The target is a DUF19 domain-containing protein from Caenorhabditis elegans.

Target sequence: MCRHLAVFIPILMFLTATCEDSDCTKGPEPTKCLEVLKQIAINSKEFDISNKTSAKTVIENCEKFNHCHHTLDCLTEEKFVYVVNVTFMFCDYVQFFSGPFVPCQTTIEAKVSECNKNWNPFPKETPDQEKMAEVRKTACDNFFGKDNCMQKEITEICGAEMWNGFRKILLALNTALGACKFQDH

Starting minibinder: SIEAEIAKFLLEPFAEERGLDLDKMTDEELNEELKKLAKNNLLYGIYYQILYDRGDKDWKKYFR

A model of the two together, with the target as the first chain:
Amino acid sequence: MCRHLAVFIPILMFLTATCEDSDCTKGPEPTKCLEVLKQIAINSKEFDISNKTSAKTVIENCEKFNHCHHTLDCLTEEKFVYVVNVTFMFCDYVQFFSGPFVPCQTTIEAKVSECNKNWNPFPKETPDQEKMAEVRKTACDNFFGKDNCMQKEITEICGAEMWNGFRKILLALNTALGACKFQDH
Amino acid sequence: SIEAEIAKFLLEPFAEERGLDLDKMTDEELNEELKKLAKNNLLYGIYYQILYDRGDKDWKKYFR
């Protein structure tokens, strides 16, 4: 595929247009979008929700990806569709928890809430399978805190709209991770 | 395999620092390296689940 932005000589563009295959991702726009996707992956390693610089970098590349992702629509294999959509979930998570949710989270943390302190919906793996099963069951039983206390606190402190955003993102992450199996109504 | 090609894509940003020769790795080796990245990394945890663990098959209802 030819790189229109990298080479401004028309003859070289024609030569590179006879490249090795007809992959629809070879144009300058799909290539740039794949690079944005790669940058989000690199940013995720150093990402810390409390580090404004790391969050800002992720958000900037997420915004770029939102503008360019349609140039990758020719990648219809199920695994690539997964990769694109997981990237959007991660972007939504970072944008929400590094932006509009921050005042809400700050207030909840300042109250030293027992609910927030104990909230752990995605516990880290342990080597002990029996303990891991018990830990995971407890996390799923209390996915939004004991007796849904996260719902109560977020709604009371920040309003129902903030709760709905929080709930939507956490349930999307749960589904993508395959962590908790909830019954639909 | 398509899983191996996607795993290579996902590992590429870290291949040099981790000493990986992606083109010489078996599918099982690619799986194990991606699994290592998935520990304590939210994005790569989700990638690993989709590629290899296949947890909740109903994941498509949450995508755009």
């Amino acid at each position: 595929m030819c790189r229109h932005l990298a080479v401004f000589i028309p003859i070289l563009m024609f030569l590179t247009a006879t490249c090795e295959d007809s992959d629809c991702t070879k144009g300058p726009e799909p290539t740039k979008c794949l690079e944005v996707l790669k940058q989000i992956a690199i940013n995720s390693k150093e990402f810390d929700i409390s580090n404004k610089t790391s969050a800002k970098t992720v958000i900037e590349n997420c915004e770029k990806f939102n503008h360019c992702h349609h140039t990758l629509d020719c990648l219809t294999e199920e695994k690539f569709v997964y990769v694109v959509n997981v990237t959007f979930m991660f972007c939504d998570y970072v944008q929400f928890f590094s932006g509009p949710f921050v005042p809400c989270q700050t207030t909840i943390e300042a109250k030293v809430s027992e609910c927030n302190k104990n909230w752990n919906p995605f516990p880290k793996e342990t080597p002990d399978q029996e303990k891991m099963a018990e830990v995971r069951k407890t996390a799923c039983d209390n996915f939004f805190g004991k007796d849904n206390c996260m719902q109560k606190e977020i709604t009371e402190i920040c309003g129902a709209e903030m709760w709905n955003g929080f709930r939507k993102i956490l349930l999307a992450l749960n589904t993508a991770l395959g962590a908790c199996k909830f019954q639909d109504h | 395999s398509i899983e191996a090609e996607i795993a290579k894509f996902l590992l590429e940003p870290f291949a040099e620092e981790r000493g990986l020769d992606l083109d010489k790795m078996t599918d099982e080796e690619l799986n194990e390296e991606l699994k290592k990245l998935a520990k304590n990394n939210l994005l790569y945890g989700i990638y690993y689940q989709i590629l290899y663990d296949r947890g909740d098959k109903d994941w498509k209802k949450y995508f755009r």

All structures and binding effects described here are predicted by computation, and none has been measured.

## Variant 1

The double edit p.Leu42Gln/p.Leu43Gln gives a predicted loss in binding. In the parent, here the starting design, both leucines sit in helix 3: Leu42 packs against target Phe90 and Tyr93, and Leu43 against target Ser44 and Phe90. The variant has no reliable bound pose, plausibly because polar amides are poor partners for this aromatic patch.

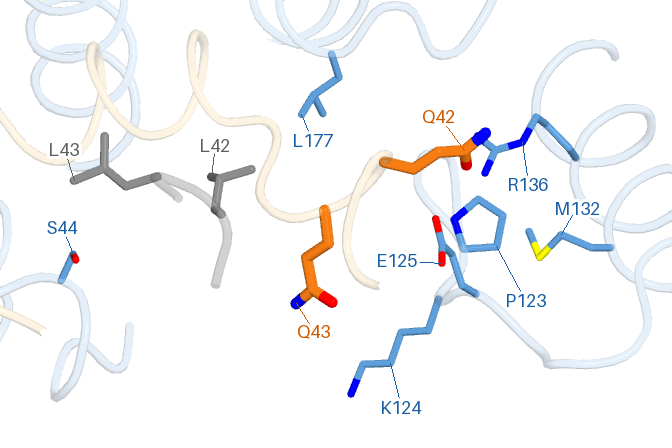
The p.Leu42Gln/p.Leu43Gln edits laid onto the parent's pose near target Ser44, Pro123 and Leu177, with old side chains gray, new ones orange and target residues blue. Here and below, any dashes link polar atoms that lie close in one sampled model; the text follows the consensus of the predictions, so the two can differ.

## Variant 2

A large predicted loss follows p.Ile6Ser/p.Arg54Val. Binder Ile6, in helix 1, rests against target Lys79, while the binder's loop residue Arg54 has no persistent target contact. Serine offers little to the nonpolar stem of a lysine, but with no dependable pose and two edits, the cause stays open.

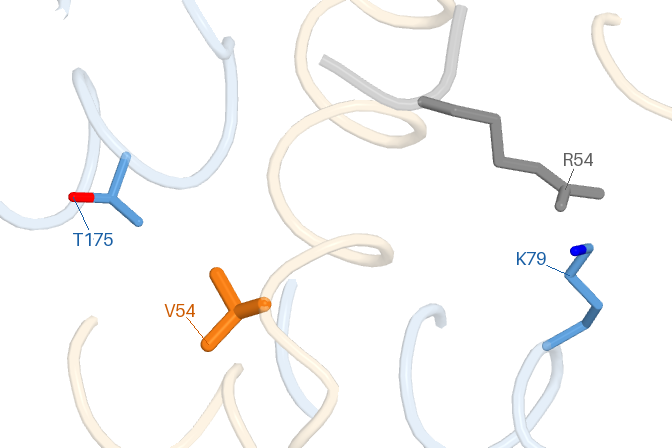
The p.Arg54Val edit laid onto the parent's pose, with target Lys79 and Thr175.

## Variant 3

With p.Leu42Lys/p.Gly55Ala, the predicted loss is large. Lysine brings a charge to the position that touches target Phe90 and Tyr93, and no convincing complex forms. Burying that charge is probably costly, though binder Gly55, which has no regular target contact, may also matter for the shape of its loop.

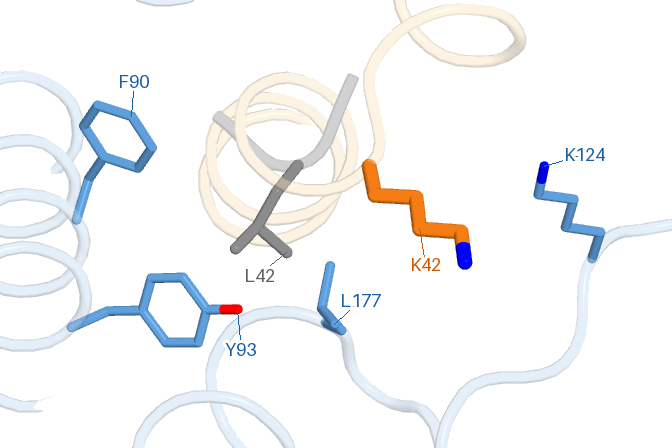
The p.Leu42Lys edit laid onto the parent's pose, with target Phe90, Tyr93 and Leu177.

## Variant 4

The pair p.Leu51Ser/p.Asp56Asn produces a predicted loss. Neither binder Leu51 in helix 3 nor Asp56 in the following loop holds a steady contact with the target, yet the pose becomes uncertain. The contacts do not explain this result.

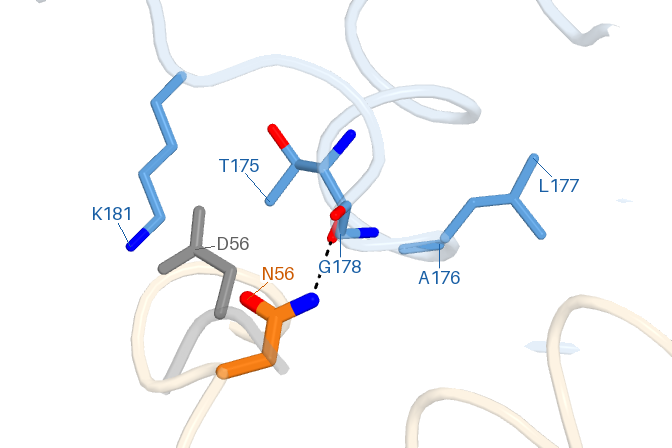
The p.Asp56Asn edit, with target Thr175, Ala176 and Leu177.

## Variant 5

Combining p.Ile6Asn/p.Glu17Asp brings a large predicted loss, without a trustworthy pose. Binder position 6 again turns polar beside target Lys79. The binder's loop residue Glu17 forms a salt bridge with target Lys45 in the parent, and aspartate keeps the charge with less reach. Either edit could be responsible.

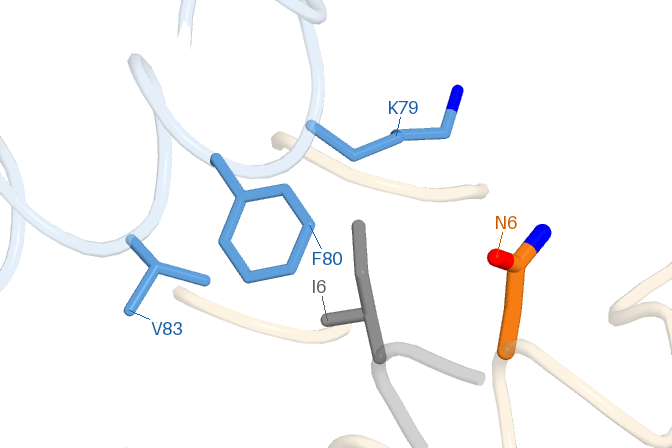
The p.Ile6Asn edit laid onto the parent's pose, with target Lys79, Phe80 and Val83.

## Variant 6

Alone, p.Leu43Phe results in a predicted loss. The parent's leucine fits against target Ser44 and Phe90, whereas the variant cannot be placed with confidence. Since phenylalanine is also hydrophobic, this site appears to select for size and shape as well.

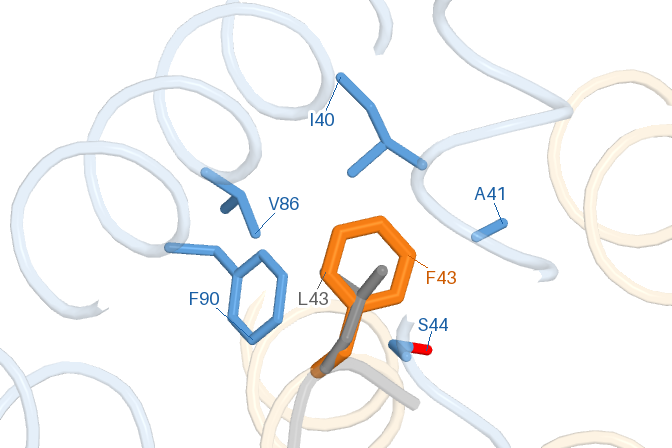
The p.Leu43Phe edit, with target Ile40, Ser44 and Phe90.

## Variant 7

For p.Ile6Ala/p.Leu43Arg, the outcome is a predicted loss. Alanine shortens the side chain that meets target Lys79, and arginine puts a long, charged group where leucine meets target Ser44 and Phe90. Both could weaken packing, but no reliable pose emerges to show how.

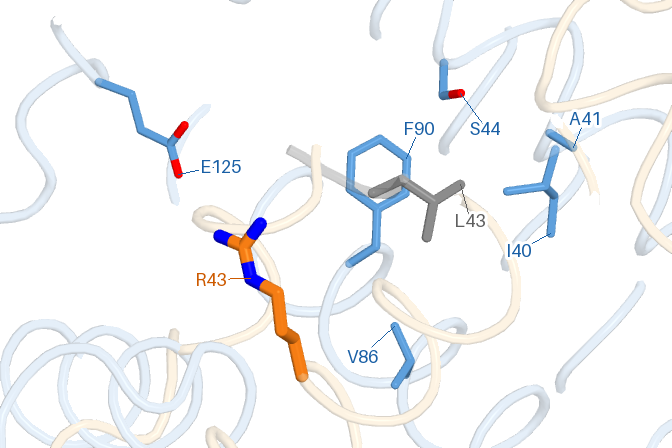
The p.Leu43Arg edit laid onto the parent's pose, with target Ser44, Phe90 and Glu125.

## Variant 8

The helix 3 edits p.Gly45Arg/p.Leu51Val yield a predicted gain. Binder Gly45 only grazes target Leu177, whereas arginine packs against it, presumably through its aliphatic stem. Replacing glycine may also steady the helix. Val51, like the leucine before it, makes no lasting target contact. Elsewhere, target Lys45 loses its salt bridge to binder Glu17 and gains packing from binder Asn41. The two edits cannot be credited separately, and both pass into the new parent.

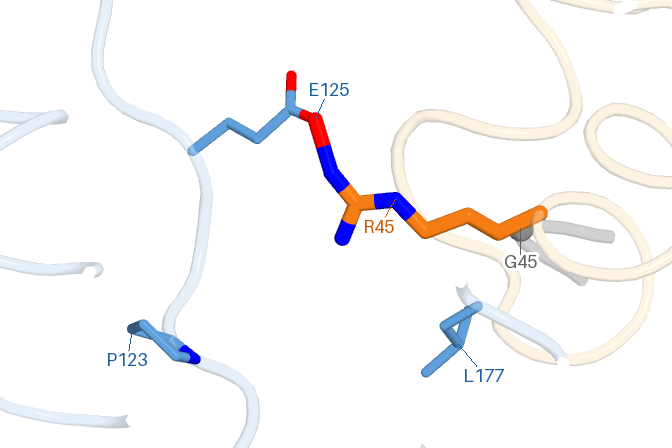
The p.Gly45Arg edit, with target Pro123, Glu125 and Leu177.

## Variant 9

Introducing p.Leu42Val/p.Arg45Phe causes a large predicted loss. In the current parent, binder Leu42 touches target Tyr93, Leu173 and Leu177, and binder Arg45 also leans on that last leucine. The pose is no longer well defined. Valine may be too short for its site, or phenylalanine too rigid to replace arginine.

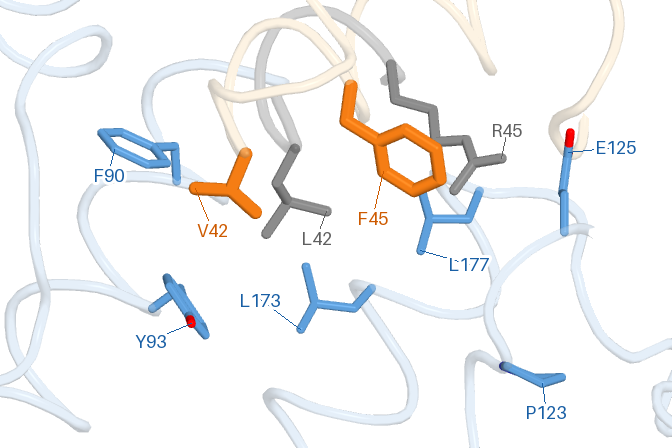
The p.Leu42Val/p.Arg45Phe edits, with target Tyr93, Leu173 and Leu177.

## Variant 10

The single edit p.Leu42Ala gives a large predicted loss. Leucine's packing against target Tyr93, Leu173 and Leu177 disappears, the binder shifts, and alanine merely brushes target Ser44, Phe47 and Phe90. This isolates binder position 42, and suggests that it anchors the pose by filling a hydrophobic site that a methyl group cannot.

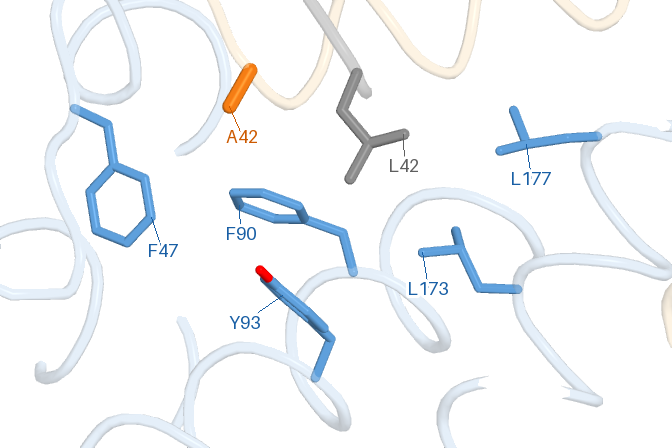
The p.Leu42Ala edit, with target Phe47, Phe90, Tyr93, Leu173 and Leu177.

## Variant 11

A large predicted loss accompanies p.Leu42Asp/p.Trp59Ile, and the complex has no dependable arrangement. Aspartate places a short, charged side chain at the apparent hydrophobic anchor, which may be explanation enough. Binder Trp59, in helix 4, packs on target Tyr82 and Ala176 in the parent, and the effect of its replacement cannot be separated out.

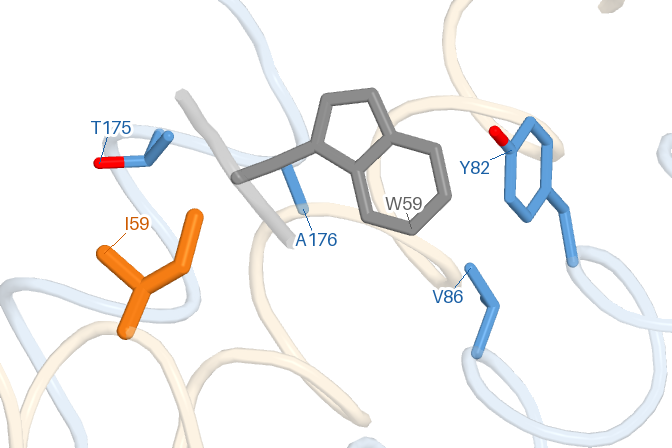
The p.Trp59Ile edit laid onto the parent's pose, with target Tyr82 and Ala176.

## Variant 12

With p.Ile46Leu/p.Trp59Phe, the predicted gain is large. In helix 3, binder Leu46 keeps isoleucine's contacts with target Val86, Met89, Leu173 and Leu177 and adds Ala176. Binder Phe59 stays on target Ala176 and exchanges target Tyr82 for Thr175. Binder Glu3, Phe9 and Phe14 pick up packing on target Lys79, Leu34 and Lys45, respectively, while binder Asn41 leaves that last lysine.

Leucine's different branching and the smaller ring may let the binder seat more closely, although neither edit is tested alone. Both are carried forward.

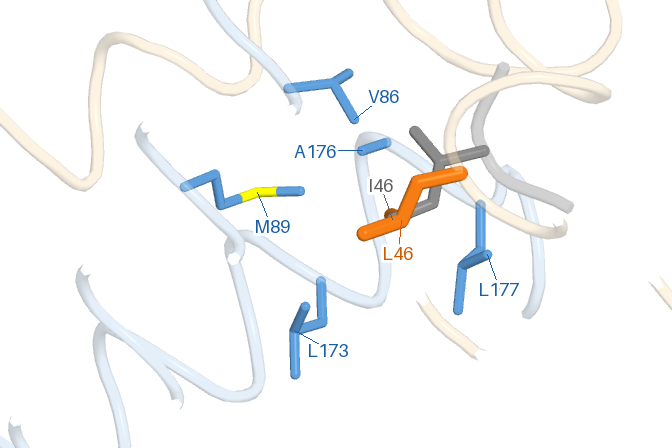
The p.Ile46Leu edit, with target Val86, Met89, Leu173, Ala176 and Leu177.

## Variant 13

The edits p.Leu43Val/p.Tyr44His lead to a large predicted loss. The parent's Leu43 contacts target Ile40, Ser44 and Phe90, and its Tyr44 covers target Ala41. Both replacements are smaller and histidine is more polar, so reduced hydrophobic contact is a plausible cause, though the variant's pose is too uncertain to confirm it.

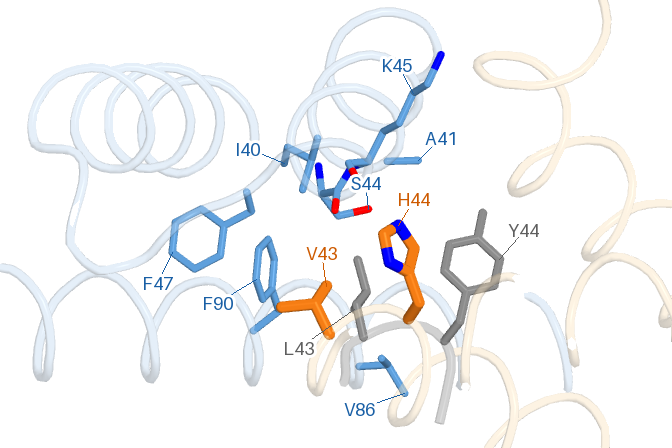
The p.Leu43Val/p.Tyr44His edits, with target Ile40, Ala41, Ser44 and Phe90.

## Variant 14

On its own, p.Ile50Phe incurs a large predicted loss. Binder Ile50, in helix 3, packs against target Tyr82, Val83 and Val86. Phenylalanine keeps only Val86, adds target Ala176, and shifts the pose. Binder Ile6 and Phe9 now reach target Tyr82 and Val83, but binder Ile2 leaves target Glu77, and binder Glu3 loses its packing and salt bridge with target Lys79. The ring seems too bulky for this space.

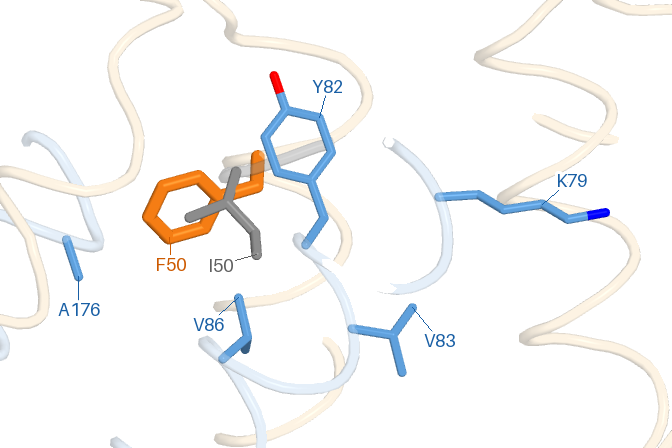
The p.Ile50Phe edit, with target Tyr82, Val83, Val86 and Ala176.

## Variant 15

Predicted binding is essentially unchanged by p.Gln49Glu/p.Phe59Met. Binder Glu49, in helix 3, packs on target Leu177 as glutamine does. Binder Met59 retains target Ala176 and trades target Thr175 for Val86, while binder Ile50 loses target Val83. Similar shape at position 49 and retained hydrophobicity at 59 may explain the tolerance. Neither edit is kept.

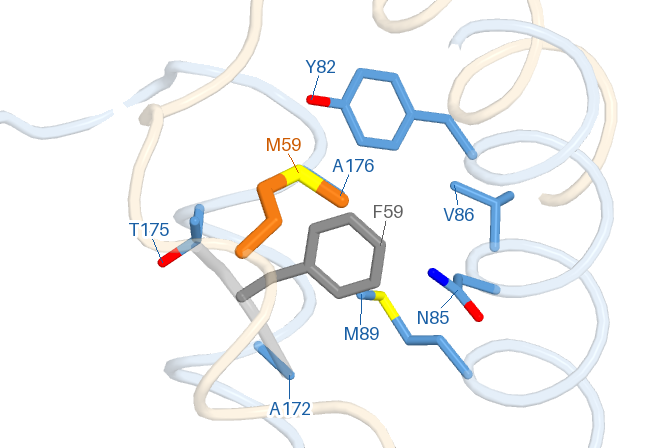
The p.Phe59Met edit, with target Val86, Thr175 and Ala176.

## Variant 16

A predicted gain comes from p.Ile50Ala. Alanine still touches target Tyr82 and Val86, giving up Val83. Binder Phe9 gains target Ile11 and Lys38 while leaving target Phe80, and binder Lys60 forms a salt bridge with target Glu78. Binder Glu3 loses both its interactions with target Lys79. Together with the phenylalanine result, this suggests that a small side chain here lets the surrounding interface settle better. The edit is kept.

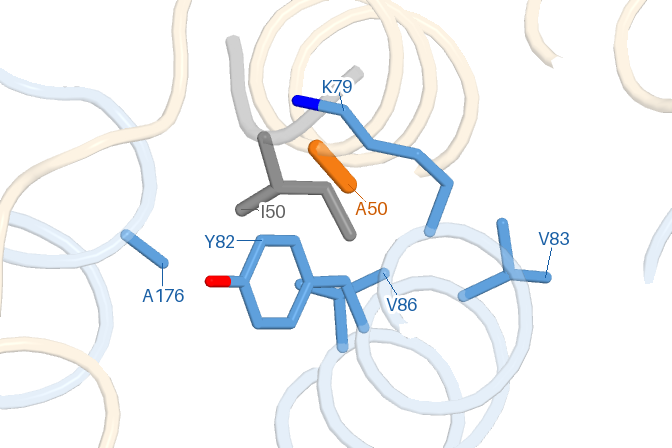
The p.Ile50Ala edit, with target Tyr82, Val83 and Val86.

## The final design

Variant 16 is the best overall, with a confidently modelled interface and a large predicted gain over the start. It carries p.Gly45Arg/p.Ile46Leu/p.Ile50Ala/p.Leu51Val/p.Trp59Phe.

Final sequence: SIEAEIAKFLLEPFAEERGLDLDKMTDEELNEELKKLAKNNLLYRLYYQAVYDRGDKDFKKYFR

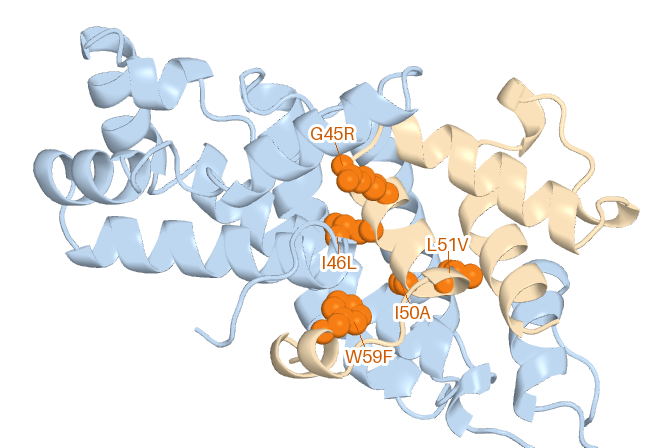
The whole final complex, with the target pale blue, the binder pale orange and side chains that differ from the start as orange spheres.

## What the target wants

The predictions favor a hydrophobic, closely fitted helix 3. Binder positions 42 and 43 prefer leucine, against target Phe90 and Tyr93 and target Ile40, Ala41, Ser44 and Phe90, respectively. Every variant altering either shows a predicted loss, though only alanine at 42 and phenylalanine at 43 are tested alone. Position 50, facing target Tyr82 and Val86, does best with little bulk.

Binder Leu46, against target Val86, Leu173, Ala176 and Leu177, is favored together with Phe59 near target Ala176, where methionine also appears tolerated. Arg45 and Val51 are likewise supported only as a pair. Paired edits tentatively favor keeping binder Ile6 against target Lys79. The final model also has salt bridges from binder Glu12, Glu17, Lys60 and Arg64 to target Lys38, Lys45, Glu78 and Asp92, none tested in isolation.

The predictions argue against polar, charged or shortened side chains at binder positions 42 and 43, and against phenylalanine at 43 or 50.